Side chains at the interface of a minibinder and a GntR regulator

The starting design was a 70-residue helical minibinder set against a GntR family transcriptional regulator from Bacillota, or possibly a single domain of it. All structures and binding effects described here were predicted by computation, and none was measured.

Target sequence: MFRINPASGKAIYEQIMEQVKEAAWKGYLKPGDALPSVRKLALSLSVTPNTVAKAYQLLEKEKVIITIRGKGAFLAENASQEVDKGKMQEIKTSLKEILSELRYEGYDEEKIASLIHEIYQDLEG

Starting binder sequence: NSEEKAKEMAEALGALGDMIDLLISLINKLISAIRSGEASPFKVRRARNDVEIQFRVIQILADEIEAEAQ

Structure prediction before any mutation:
Amino acid sequence: MFRINPASGKAIYEQIMEQVKEAAWKGYLKPGDALPSVRKLALSLSVTPNTVAKAYQLLEKEKVIITIRGKGAFLAENASQEVDKGKMQEIKTSLKEILSELRYEGYDEEKIASLIHEIYQDLEG
Amino acid sequence: NSEEKAKEMAEALGALGDMIDLLISLINKLISAIRSGEASPFKVRRARNDVEIQFRVIQILADEIEAEAQ
């Protein structure tokens, strides 16, 4: 079920996209599952059809959904993989920034590896 | 009933018309950015991208309307 928070500071189409991606990632939507029609979802959320169609277009561009003429919009076969790719890319970018800071502070690769080992042991505790 | 379906179709076509009006507005913004000669390449590319997005948005609704008419 989709919900809209107008006070969140995020555009409504972004909120729709995020909820579809979360449902795919958590398995609530499975590959081949139909999404609501644009007009039906727009009515349900009290938003314009343009807002919903924009969310669907962007999800389609990211390959999270497909549209089949005459049939509607469906979760793509590789939706979870496409969502995971996006999450991993964000994680990699954040990690690269952290490593750049450590290198600036004089940490070499061996010292960084030692730090990583220490952190892993803390996570197991 | 057929009168209720005709009303729903008219509302759907009205929404499509509103989307087309928005597309025209976005095209005019792109033309204006190009003609001004002072718009940055980034601003021109963004205006073009907005047009492309809206075109696909219209196609999605149009396909839905076509399917419901059959």

The binder made most of its contacts through helix 2, which lay across the target's helical residues N50, A53, K54 and Q57 and ran on toward S37, V38, R39 and the loop bearing R69 and G70. Helix 1 added contacts with target R39, P49 and N50. Each candidate was made from, and compared with, the best design so far, called the parent.

The first candidate carried L61→Y in helix 2, where leucine had rested against target R39. This edit was expected to raise affinity for the target. The tyrosine lay against target V38 and P49, while binder E8 lost its hydrogen bond to target R39, and binder E64 lost its hydrogen bond to target S37 and its packing against R39. A broad aromatic ring probably covered the nonpolar valine and proline well enough to outweigh those losses. This candidate became the parent.

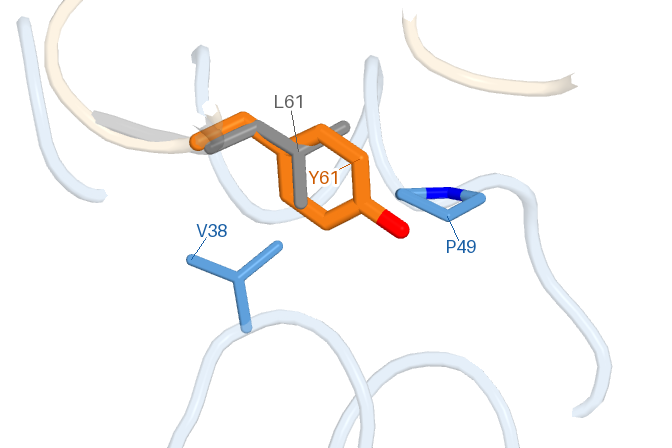
L61→Y beside target V38 and P49, with the old binder laid onto the new pose, the old side chain gray, the new one orange and target residues blue. Each close-up shows one of several predicted models, with close polar atoms joined by dashes; the text follows the consensus of the predictions, so the two can differ.

F42→Y changed a helix 2 residue that had only grazed target S100. The variant's predicted affinity seemed about the same as the parent's. Tyrosine met target E97 and S100 and hydrogen-bonded to E97, and the backbone of binder E38 bonded to target Y104. Such peripheral hydrogen bonds may merely replace bonds to water. The edit was not kept.

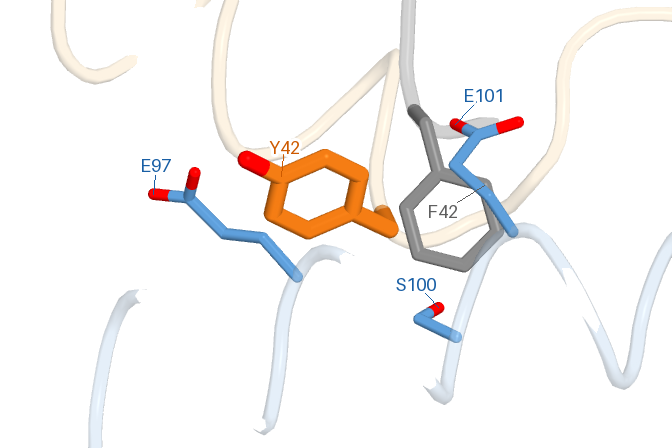
F42→Y with target E97, S100 and E101.

L22→F enlarged a helix 1 residue that had brushed target N50. With it in place, modelled binding was about as strong as before. The ring also scarcely reached N50, so its bulk probably buried little more of the target. L22 stayed.

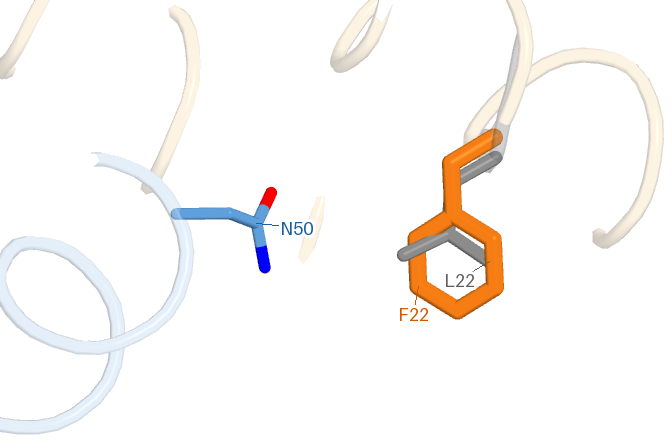
L22→F near target N50.

Y61→M put a flexible side chain where the binder's ring had covered target V38 and P49. The edit was expected to lower affinity sharply. Methionine touched target V38 and R39 but not P49. Binder V57 left target N50 and binder D63 lost its salt bridge to target R69, although binder I60 reached target Y56. Hydrophobicity alone apparently could not replace a flat, rigid ring, and the parent kept Y61.

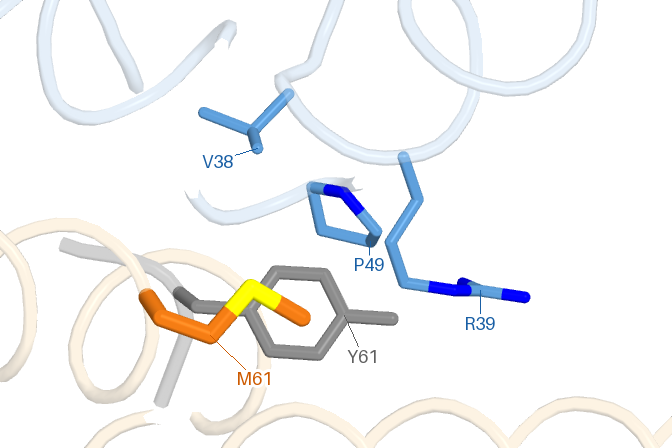
Y61→M with target V38, R39 and P49.

A15→S added a hydroxyl in helix 1, where alanine had sat against target P49. Computed affinity appeared essentially unchanged. Serine held the same contact, suggesting that either small residue fitted, and the parent was retained.

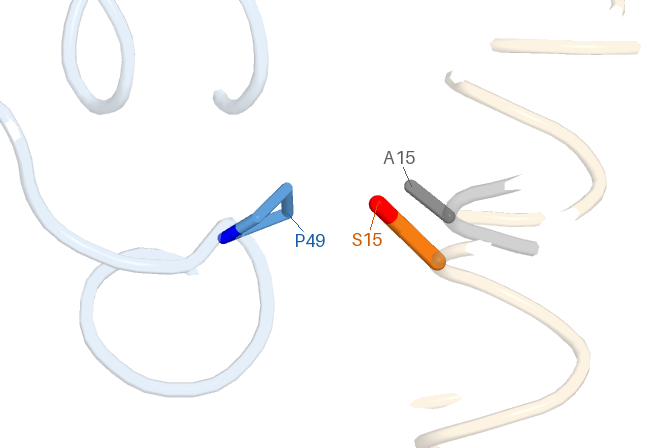
A15→S beside target P49.

L22→M revisited the binder leucine that had skimmed target N50. With methionine there, predicted binding roughly matched the parent's. This side chain came no more firmly into contact, so the position probably lay too far out to matter much. The edit was set aside.

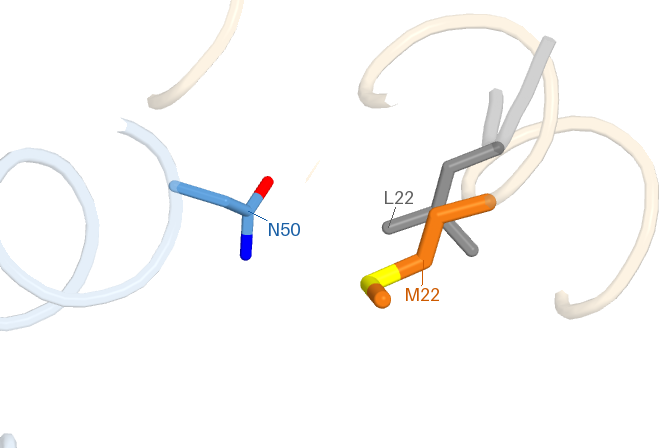
L22→M near target N50.

E64→D shortened a helix 2 glutamate that had lain against target S37 and V38 and hydrogen-bonded to the backbone of V38 and R39. The edit was expected to reduce affinity. Aspartate preserved those interactions. Elsewhere, binder V57 gained target Q57, binder E68 bonded to target S37, and binder E66 lost its salt bridge to target R69. These contacts did not clearly explain the result. Backbone amides at the start of a helix suit a carboxylate, and the shorter side chain may have reached them only with strain. E64 stayed.

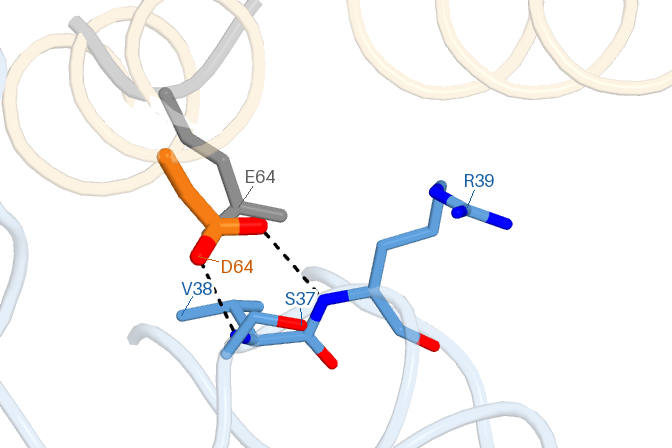
E64→D with target S37, V38 and R39.

E68→D shortened another glutamate, near the end of helix 2, that had formed a salt bridge with target R39. The variant's modelled affinity seemed level with the parent's. Aspartate made the bridge too, perhaps because the flexible arginine could adjust to it. The parent was unchanged.

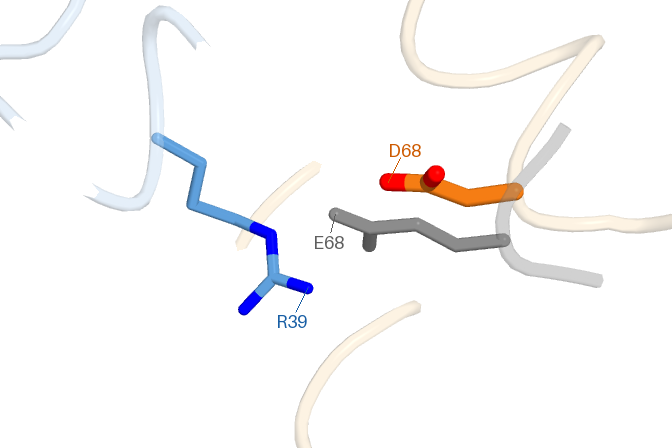
E68→D beside target R39.

Y61→R placed a positive charge where the binder's tyrosine had met target V38 and P49. With arginine in place, predicted binding was far weaker than the parent's. The variant could not be positioned reliably, so its contacts were unknown. A charge on a nonpolar patch, close to the like charge of target R39, was plausibly costly. The edit was dropped.

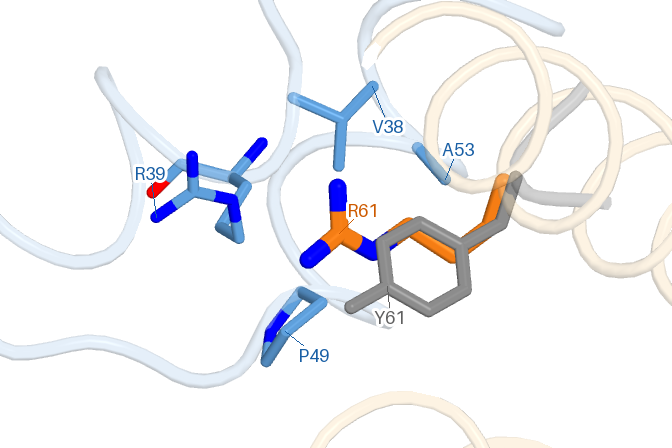
Y61→R laid onto the parent's pose, with target V38, R39, P49 and A53.

E66→A removed a helix 2 carboxylate that had paired with target R69. The edit was expected to leave affinity intact. Alanine made no lasting contact, and binder R56 lost its hydrogen bond to target T67. The salt bridge was probably dispensable, with binder D63 still engaging the same arginine. The parent stood.

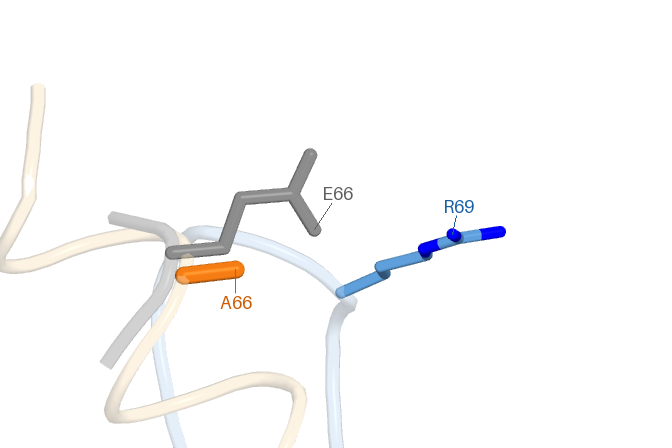
E66→A near target R69.

A67→S altered a residue near the binder's C-terminus that had nestled against target G70. Predicted affinity appeared much the same. Serine kept that contact, and both it and binder D63 hydrogen-bonded to the glycine's backbone. The cost of displacing water may have cancelled the gain, and the edit was not carried forward.

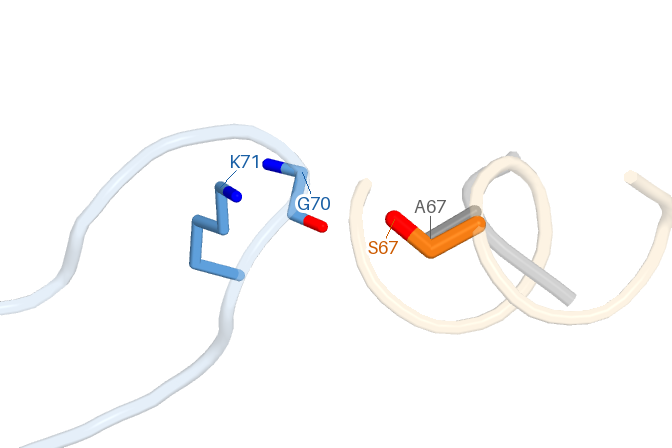
A67→S with target G70 and K71.

D21→E lengthened a helix 1 residue that had no persistent contact with the target. With this edit, computed binding stayed about level. Glutamate found no partner either, presumably because the position lay away from the interface. D21 remained.

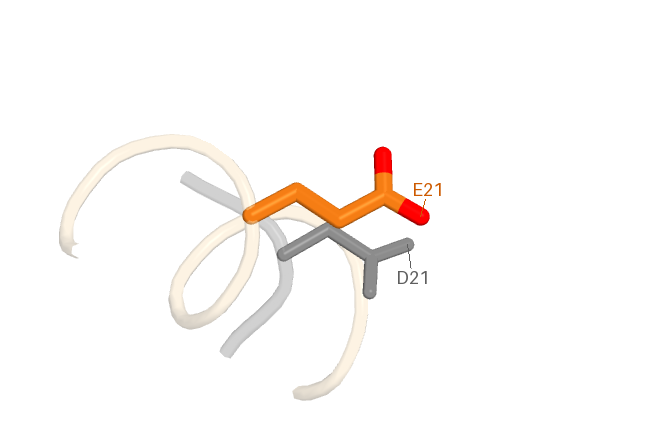
D21→E, with no target residue close enough to be drawn.

E66→Q put a neutral amide in place of the binder charge that had paired with target R69. Affinity was expected to hold steady. As with alanine, the contact disappeared, along with the hydrogen bond from binder R56 to target T67, again suggesting that neither contributed much. The parent was kept.

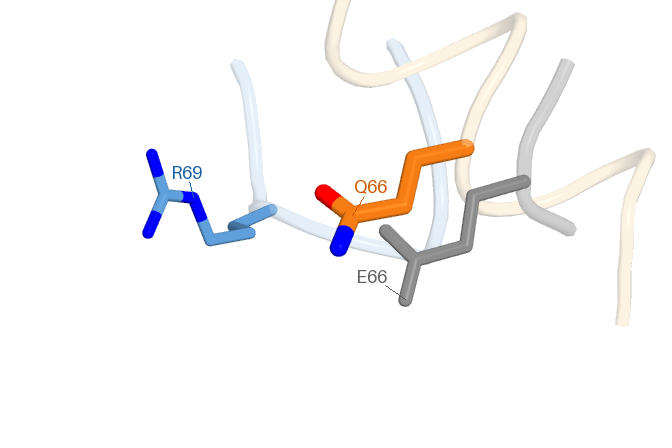
E66→Q near target R69.

K43→Q neutralized a helix 2 lysine that had not consistently touched the target. The variant's predicted affinity seemed comparable to the parent's. Glutamine also stayed free of the target, so the charge probably mattered little, and K43 was retained.

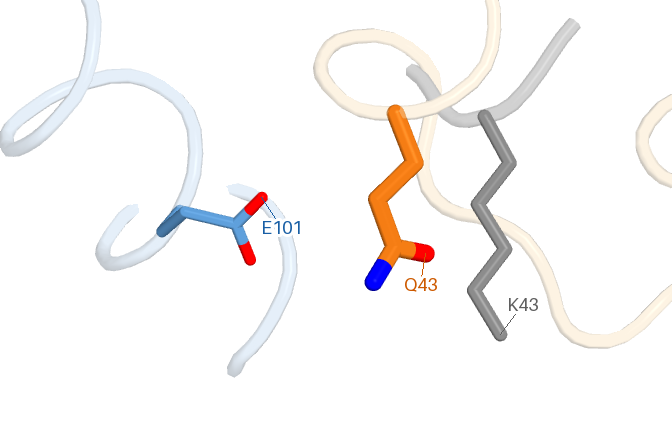
K43→Q near target E101.

R56→K replaced a helix 2 arginine that had leaned on target Q57, formed a salt bridge with target E60 and hydrogen-bonded to target T67. With lysine in place, modelled binding was about the same. Only the Q57 contact survived, while binder I60 gained target Y56. Either the polar links were worth little or the new packing offset them. The edit was not adopted.

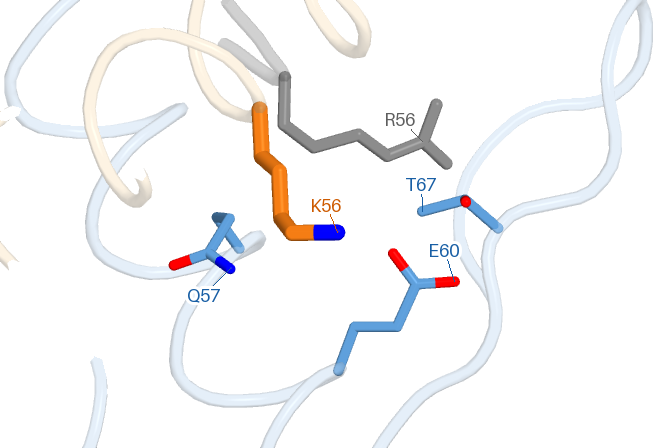
R56→K with target Q57, E60 and T67.

E68→Y put an aromatic ring where the binder's glutamate had paired with target R39. The edit was expected to leave affinity about where it was. Tyrosine hardly reached R39, which suggested that this salt bridge, too, was optional. The parent stayed.

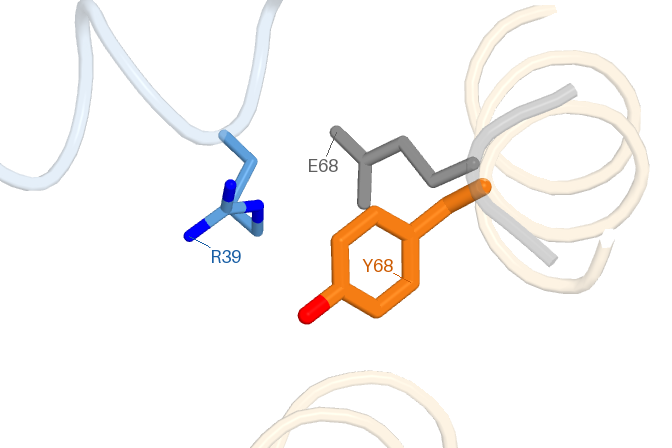
E68→Y beside target R39.

I60→F exchanged a branched helix 2 side chain, which had rested on target Q57, for a ring. The variant's predicted affinity was higher than the parent's. Phenylalanine settled among target V38, Y56, T67 and G72. Binder V57 traded target N50 for Q57, and binder R56 lost its links to target E60 and T67. The ring probably filled a hollow between the target's helices and strands that isoleucine could not span. This edit was kept.

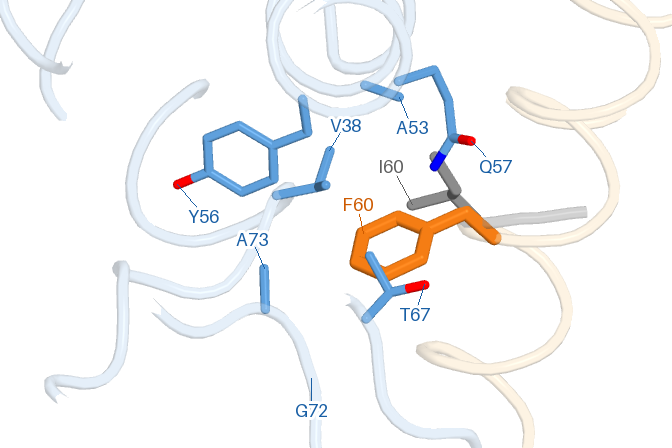
I60→F with target V38, A53, Y56, Q57, T67, G72 and A73.

The best design overall thus combined L61→Y and I60→F. It was predicted to bind far better than the starting design, and its interface was modelled with confidence.

Final binder sequence: NSEEKAKEMAEALGALGDMIDLLISLINKLISAIRSGEASPFKVRRARNDVEIQFRVIQFYADEIEAEAQ

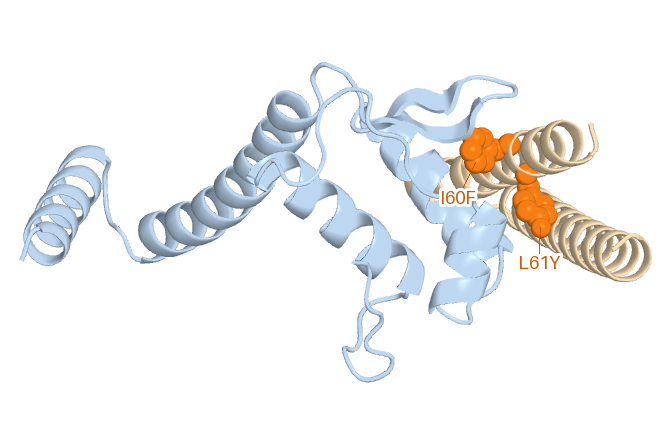
The whole final complex, with the target pale blue, the binder pale orange and the changed binder side chains, F60 and Y61, as orange spheres.

Taken together, the predictions favored neighboring aromatic residues on binder helix 2: phenylalanine at 60, reaching target V38, Y56, T67 and G72, and tyrosine at 61, covering target V38, R39 and P49. They also favored glutamate at binder position 64, bonded to the backbone of target V38 and R39. Binder M19, I53, Q54, V57 and D63 supplied surrounding contacts, but were never varied, so their preferences remained open.

Binder positions 15, 21, 22, 42, 43, 56, 66, 67 and 68 tolerated the edits tried, and adding peripheral hydrogen bonds or removing individual salt bridges there made little predicted difference. The changes to avoid, according to the predictions, were a flexible or positively charged side chain in place of the binder's ring at 61 and a shorter acid at 64.